Mutating a minibinder against a Paenibacillus death domain-containing protein

The target is a death domain-containing protein from Paenibacillus, or possibly one domain of it.

Target sequence: MTNQVKLSQYSAILLEHARRYGVTEEEILAALRTGDLTAFTKAEREHYSYETFLSYAKEHGEELERAIQDGYRITFNTNNGLKNWIAITFNLTPGKDFNAAEGLVDRLVLSEEQAEKLREALASNWHVAEESDTADGYIELTLRLQGMS

Starting binder: SNIPSEEEVKKILKNSKGMSDEEFYDKYKDQLEKLYNSDSKKAKIGLEHLVLVHIGQYEEFEELMKRKSQ

This is the structural model for those sequences.
Amino acid sequence: MTNQVKLSQYSAILLEHARRYGVTEEEILAALRTGDLTAFTKAEREHYSYETFLSYAKEHGEELERAIQDGYRITFNTNNGLKNWIAITFNLTPGKDFNAAEGLVDRLVLSEEQAEKLREALASNWHVAEESDTADGYIELTLRLQGMS
Amino acid sequence: SNIPSEEEVKKILKNSKGMSDEEFYDKYKDQLEKLYNSDSKKAKIGLEHLVLVHIGQYEEFEELMKRKSQ
């Protein structure tokens, strides 16, 4: 319970973006020790600056090292933050690979491993409303904002 | 005409937790637009930071701003 690390959606999105574009766990951990973000240059994209990645986590008491090693839960997702996190983390295209709307993500088809990551990381203002197995061994999920059903 | 400082961006970050996209934009519209229209690297980073924290995706911020600018 208390060993589950919490990240803001800002930190979670940037962490997964870095992972997706080739920043290794070793490189991220080295940056945490040294403050040197040079390894993140390969992952910089329009609107994905890492300049404040470490300082934000420090100011908000976020344990990035443990998040990387042990996993994390997002503290709060906006509709677009959850959509973006899913798209980046699982390399999916919103509108093509899954549907996202106000308070709802559905038609989301993940492997068992990806679904496990989603269940662990999903912000507490959301929940998994439905799960079903697909014919090809994947899991189809419906996510809903809490308090809207 | 003044671009929000780093301290003002931090204050926005603290004071806006839990707001919807619409609430966030409506409350901080002037500051967000000043950051958006600036050529400053710091302003761009500050805006990207605010948008990722509170909206979650930059393109959705741009669509919201277009919709609101009439």
């Amino acid at each position: 319970m208390t060993n589950q690390v919490k990240l803001s959606q800002y930190s979670a999105i940037l962490l997964e973006h870095a992972r997706r574009y080739g920043v290794t766990e070793e490189e991220i951990l080295a940056a945490l020790r040294t403050g040197d973000l040079t390894a993140f240059t390969k992952a910089e994209r329009e609107h994905y600056s890492y300049e404040t990645f470490l300082s934000y986590a420090k100011e908000h008491g976020e344990e990035l090292e443990r998040a990387i090693q042990d996993g994390y839960r997002i503290t709060f997702n906006t509709n677009n933050g959850l959509k973006n996190w899913i798209a980046i983390t699982f390399n999916l295209t919103p509108g093509k690979d899954f549907n996202a709307a106000e308070g709802l993500v559905d038609r989301l088809v993940l492997s068992e491993e990806q679904a496990e990551k989603l269940r662990e990381a999903l912000a507490s203002n959301w929940h998994v409303a439905e799960e079903s197995d697909t014919a090809d061994g994947y899991i189809e999920l419906t996510l809903r904002l809490q308090g809207m059903s | 005409s003044n671009i929000p400082s780093e301290e003002e961006v931090k204050k926005i970050l603290k004071n806006s937790k839990g707001m919807s996209d619409e609430e966030f934009y409506d409350k901080y519209k002037d500051q967000l637009e000043k950051l958006y229209n600036s050529d400053s690297k710091k302003a761009k980073i500050g805006l990207e930071h605010l948008v990722l924290v509170h909206i979650g995706q930059y393109e959705e911020f741009e669509e919201l701003m277009k919709r609101k600018s009439q």

All structures here, and all verdicts on whether binding rises, falls or holds, come from computation rather than measurement.

1. Binder K10, in helix 1, forms a salt bridge with target E59. In helix 3, H49 lies against target Y10 and Y56, and L52 against target Y10, I13 and L14. What does K10→R/H49→F/L52→F do?

Prediction: It severely impairs binding, and no reliable complex emerges. Arginine keeps the charge, so crowding by the two phenylalanines is a plausible cause, though untested alone.

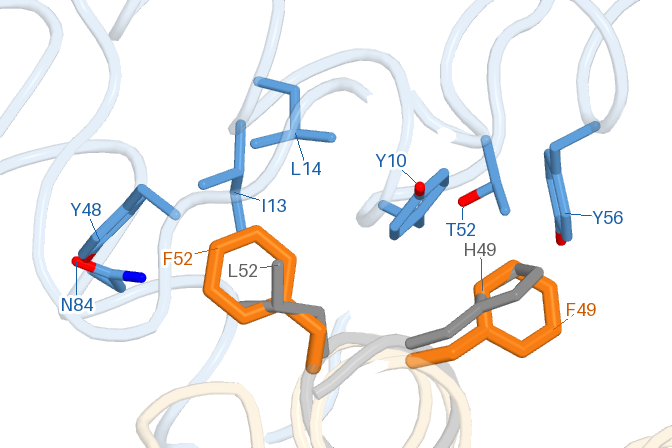
L52→F and H49→F near target Y10, I13, L14 and Y56, with old side chains gray, new ones orange and target residues blue. In every panel, a dashed line is a polar contact in that particular model; a bond that most other predictions lack is treated as absent in the text.

2. Binder I55, at the end of helix 3, hydrogen-bonds through its backbone to target T78 and G81. Q57, in the following loop, rests on target N84. How does the starting design respond to I55→Q/Q57→K?

Prediction: This candidate is expected to be a far weaker binder, with no trustworthy pose. Glutamine could make the same backbone bonds, so isoleucine's hydrophobic bulk may help position them, although Q57→K could also be responsible.

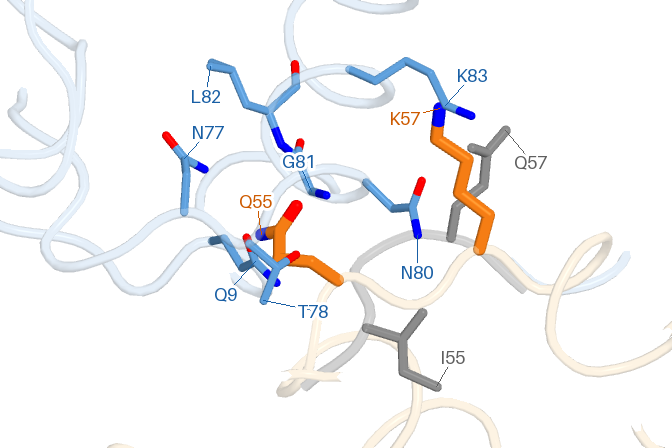
I55→Q/Q57→K, overlaid on the earlier pose, near target T78, N80 and G81.

3. In binder helix 3, I45 touches target E51, while V53 sits against target Y10 and Y56 and bonds through its backbone to target Q9. What follows from introducing charges with I45→K/V53→E?

Prediction: The pair is beneficial and becomes the working design. K45 touches target E51 and T52, and binder E48 switches its hydrogen bond from target H47 to S49. E53 trades the tyrosine contacts for hydrogen bonds to the backbone of target Q9 and Y10. A carboxylate suits exposed backbone amides, which may explain the gain.

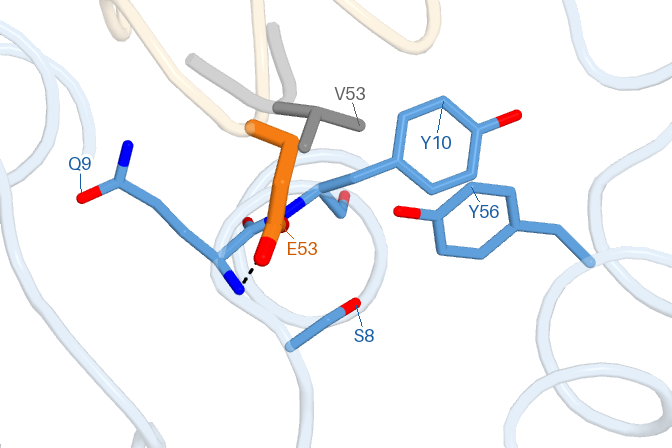
V53→E beside target Q9, Y10 and Y56.

4. Binder E53 now bonds to target Q9 and Y10, while the backbones of I55 and loop residue G56 bond to target T78 and N84, respectively. How does E53→T/I55→Q/G56→S fare?

Prediction: It binds far more weakly, and its placement is uncertain. Threonine may be too short to replace the glutamate's bonds, and the other mutations may distort the turn out of helix 3.

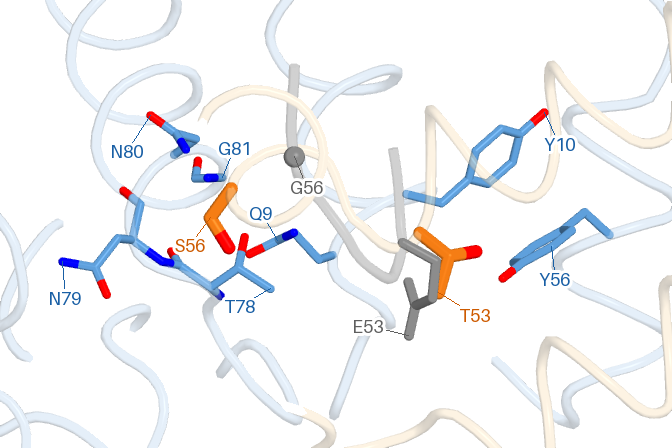
E53→T and G56→S, overlaid on the earlier pose, near target Q9, Y10, T78 and G81.

5. Along binder helix 3, K45 contacts target E51 and T52, E48 touches target H47 and hydrogen-bonds to S49, and H54 only grazes target T78. What is the effect of K45→H/E48→H/H54→Q?

Prediction: The combination is strongly deleterious. H45 bonds to target S49 and E51, and Q54 remains peripheral. However, H48 lacks the bond to target S49, and binder H49 loses one to target T52. These losses may outweigh the new bonds.

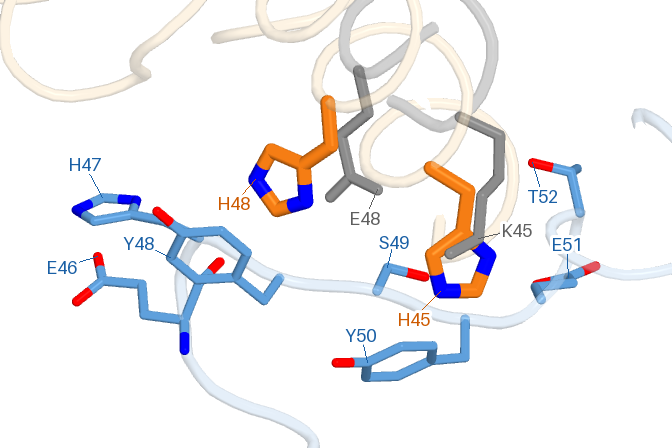
E48→H and K45→H along target H47, S49, E51 and T52.

6. Binder K45 lies on target E51 and T52, and L52 on target Y10 and L14. What happens with K45→I/L52→I, which restores one starting residue and reshapes a leucine?

Prediction: Binding improves, and both mutations enter the working design. I45 keeps the same partners, while I52 meets target Y10, I13 and Y48, where its branched shape may fit better. Binder K41 also gains a salt bridge to target E51, and E48 a bond to the backbone of target S49, so the credit cannot be assigned.

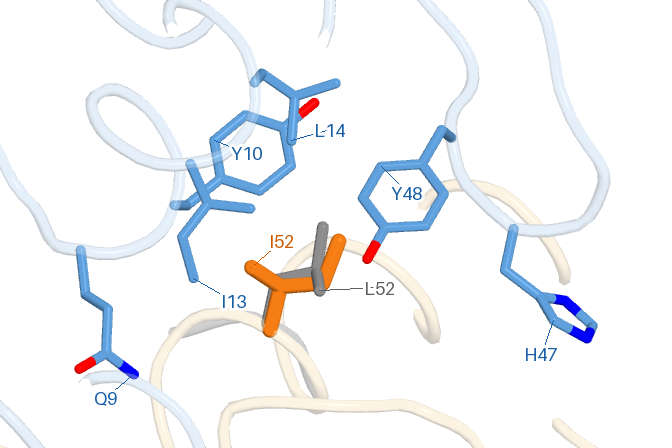
L52→I among target Y10, I13, L14 and Y48.

7. Binder K10 pairs with target E59, I55 bonds to target T78, and E60 in helix 4 leans on target N80. What comes of K10→N/I55→S/E60→S?

Prediction: A much weaker binder is expected, without a dependable pose. Asparagine cannot form the salt bridge, and serine removes hydrophobic bulk at position 55. Either could matter.

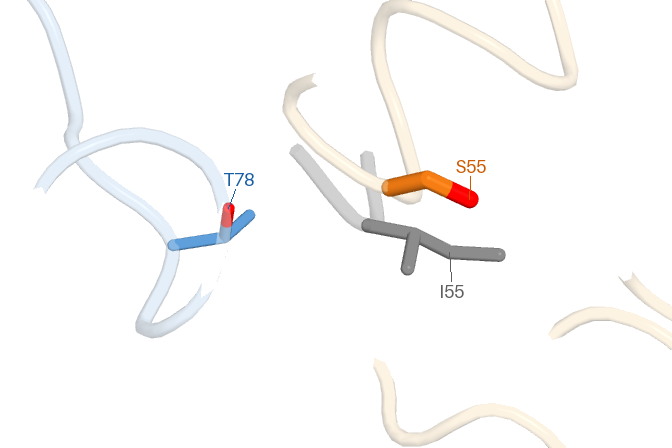
I55→S next to target T78.

8. Binder I52 nestles among target Y10, I13 and Y48, and I55 keeps its backbone bond to target T78. How does trimming both with I52→V/I55→G affect binding?

Prediction: It is greatly impaired, and the binder finds no convincing position. Valine may underfill the hydrophobic patch, while glycine may loosen the end of the helix.

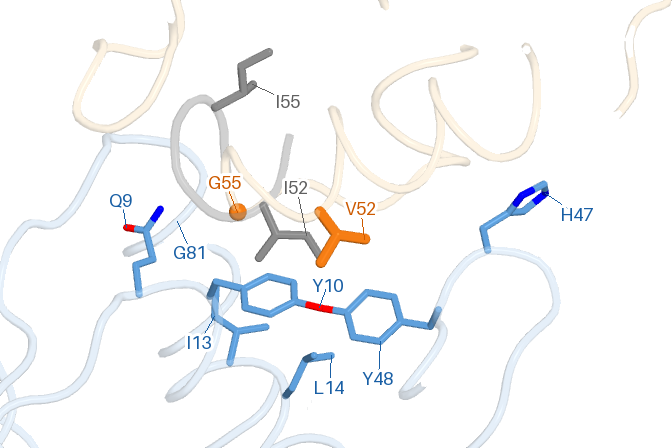
I52→V/I55→G near target Y10, I13, Y48 and G81.

9. In binder helix 4, E60 touches target N80, and K66 has no lasting target contact. What does E60→K/K66→R change?

Prediction: The pair is essentially neutral and is not carried forward. K60 still touches target N80, R66 has no steady partner, and binder I55 regains its backbone bond to target G81. The contact with N80 apparently accepts either charge.

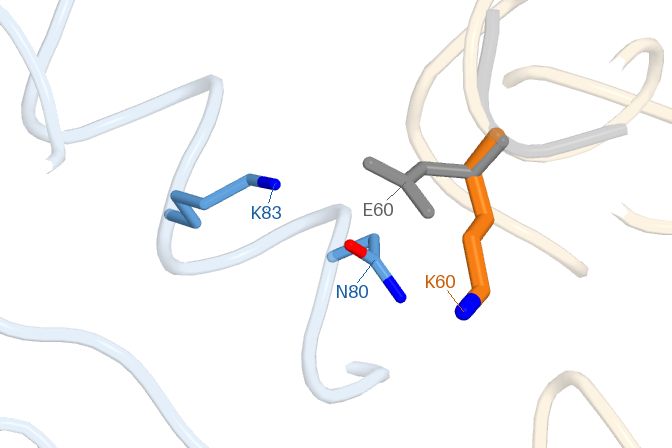
E60→K beside target N80 and K83.

10. Binder H49 sits against target Y10 and Y56 and hydrogen-bonds to T52. Binder Y58, in helix 4, rests on target H47. What results from H49→F/Y58→F?

Prediction: The candidate binds more weakly. Both new rings keep those packing partners, and binder E53 now touches target Y10, but phenylalanine cannot bond to target T52. Histidine's polar ring probably matters, although the missing hydroxyl at position 58 may contribute.

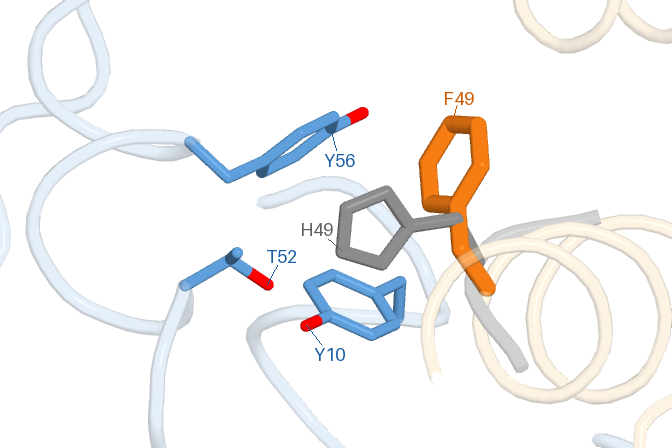
H49→F among target Y10, T52 and Y56.

11. Binder E48 touches target H47 and bonds to both the side chain and backbone of target S49, while I55 bonds to target T78. Where does E48→F/I55→G lead?

Prediction: It is highly deleterious, leaving no credible complex. Phenylalanine cannot reproduce the glutamate's bonds, and glycine may again destabilize the helix end.

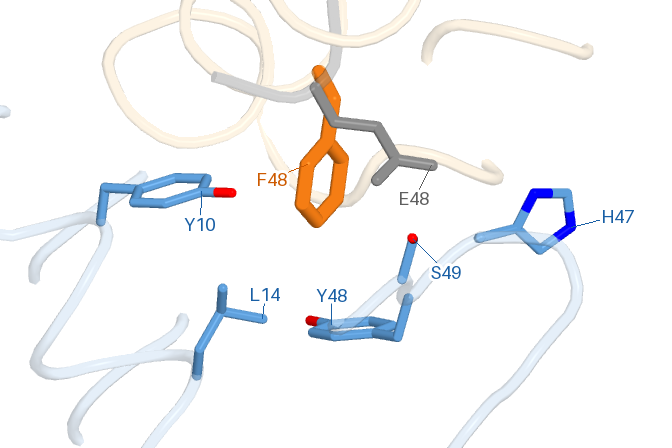
E48→F near target Y10, L14, H47 and S49.

12. Binder E53 bonds to the backbone of target Q9 and Y10, Q57 rests on target N84, and E63 in helix 4 has no stable target contact. How does E53→K/Q57→S/E63→K compare with the working design?

Prediction: It binds more tightly and becomes the new working design. K53 lies against target Y10 and Y56, S57 still touches target N84, and K63 has no steady partner. Binder E48 leaves target H47 and bonds to Y10, while binder Y36 and K41 pack against target H47 and E51, respectively. Lysine's long hydrocarbon stem may suit the tyrosine rings, though its contribution is not isolated.

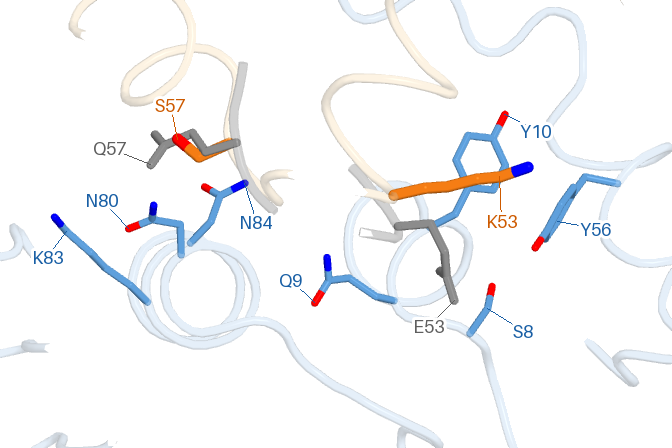
E53→K and Q57→S near target Y10, Y56 and N84.

13. The backbone of binder G56 bonds to target N84, and E62 in helix 4 hydrogen-bonds to target H47. What is the consequence of G56→N/E62→K?

Prediction: Binding is sharply impaired, with no reliable pose. The turn may lack room for a side chain at position 56, and lysine may be unable to replace the bond to target H47.

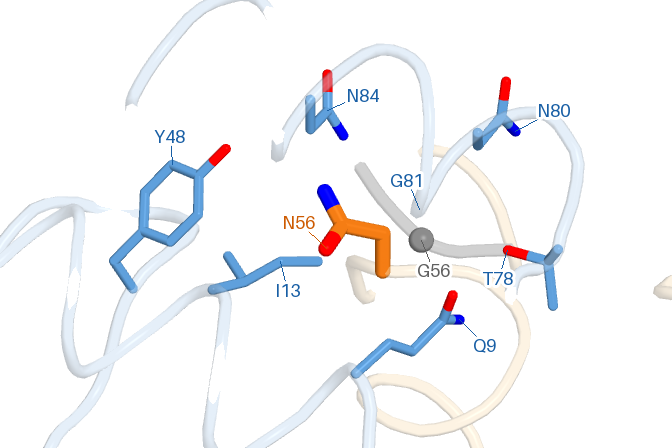
G56→N near target T78, N80, G81 and N84.

14. Binder K44, in helix 3, just brushes target S49. Binder E60 touches target N80 and now forms a salt bridge with K83. What does K44→Y/E60→D bring?

Prediction: The candidate is expected to be a far weaker binder, of uncertain placement. Aspartate may fall short of its partners, but the contacts do not readily explain so large a drop.

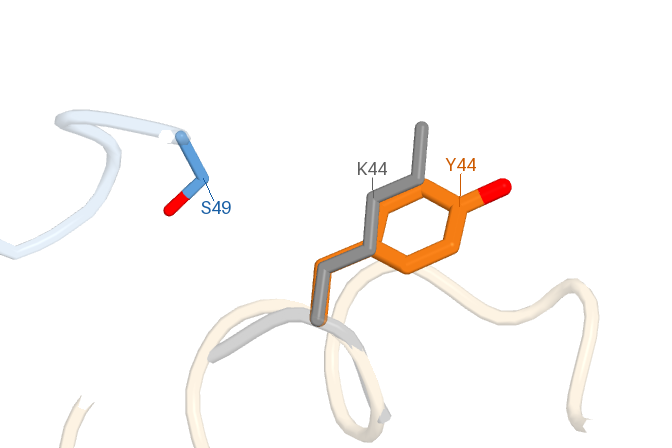
K44→Y, overlaid on the earlier pose, beside target S49.

15. Binder E48 hydrogen-bonds to target Y10 and S49 and touches L14, while K53 lies on target Y10 and Y56. How do the hydrophobic replacements E48→F/K53→V perform?

Prediction: They are deleterious. V53 keeps both tyrosine contacts and bonds through its backbone to target Q9. F48 touches target L14, H47, Y48 and S49 but makes no hydrogen bonds, and binder Y36, K41 and I45 each lose a packing contact. As with H48 earlier, a ring seems a poor substitute for the carboxylate.

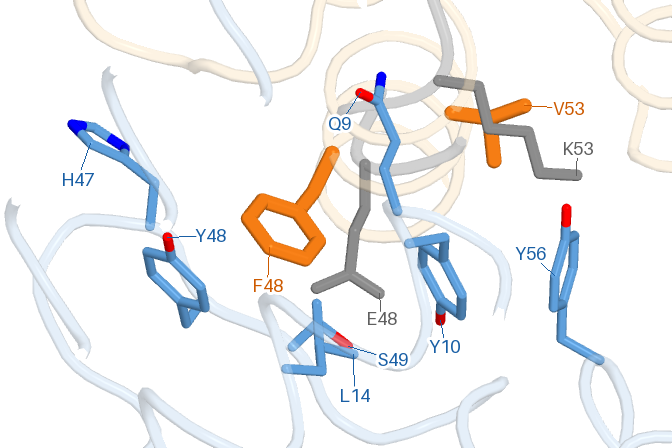
E48→F/K53→V near target Y10, H47, S49 and Y56.

16. Binder K53 contacts target Y10 and Y56, and G56 makes its backbone bond to target N84. What happens when K53→W/G56→L enlarges both?

Prediction: The candidate binds much more weakly, and no dependable complex forms. Tryptophan may crowd the target's tyrosines, or leucine may obstruct the binder's turn.

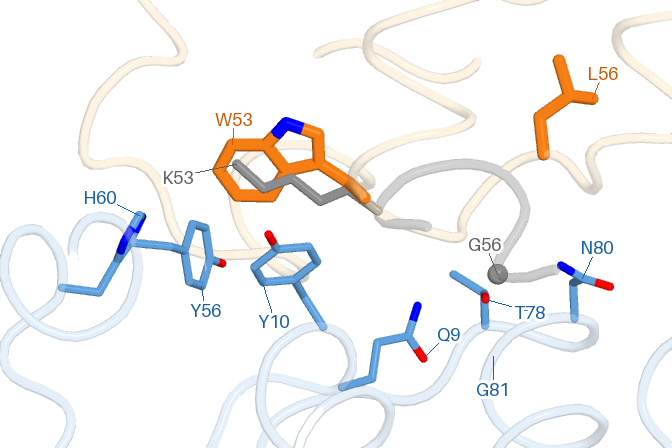
K53→W/G56→L near target Y10, Y56, N80 and G81.

17. Binder G56 bonds to target N84, while Y58 lies against target H47 and Y48 and bonds to the backbone of H47. What is the outcome of G56→L/Y58→Q?

Prediction: The pair is strongly deleterious and yields no trustworthy pose. Glutamine gives up the aromatic contact, and position 56 again acquires a side chain that may not fit.

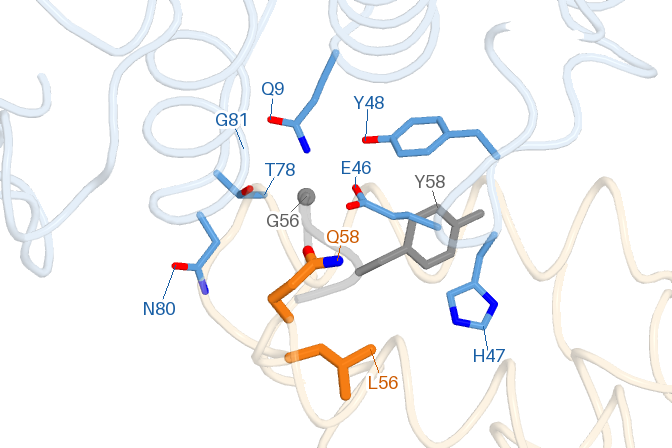
G56→L/Y58→Q, overlaid on the earlier pose, near target H47, Y48, T78 and G81.

The best design overall is candidate 12, which differs from the start by L52→I/V53→K/Q57→S/E63→K. It is predicted to bind far more tightly than the starting binder, and its interface is modelled with confidence.

Final binder: SNIPSEEEVKKILKNSKGMSDEEFYDKYKDQLEKLYNSDSKKAKIGLEHLVIKHIGSYEEFEKLMKRKSQ

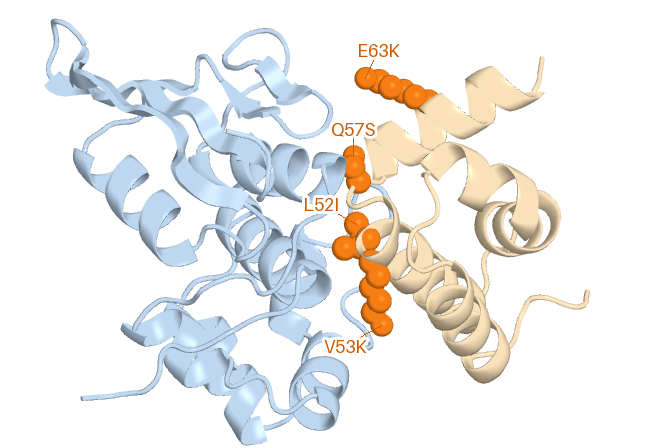
The whole final complex, with the target pale blue, the binder pale orange and side chains that differ from the start as orange spheres.

The predictions favor an interface carried by binder helix 3 and the loop after it. They favor isoleucine at 52, against target Y10, I13 and Y48, flanked by side chains that both pack and hydrogen-bond: E48 for target Y10 and S49, and H49 for target Y10, Y56 and T52. Position 53 accepts several chemistries, with the best design laying a lysine against target Y10 and Y56. Around this core, binder K41 and I45 meet target E51, while Y58 and E62 engage target H47. Binder E60 meets target N80 and K83, although lysine was tolerated there in an earlier design.

The predictions also favor keeping binder I55 and G56, whose backbones bond to target T78 and N84. Every candidate that replaced either is expected to bind far more weakly. They disfavor rings at 48, phenylalanine at 49 and bulky aromatics at 52 or 53. Since every candidate combined mutations, these preferences are inferred from patterns rather than established one residue at a time.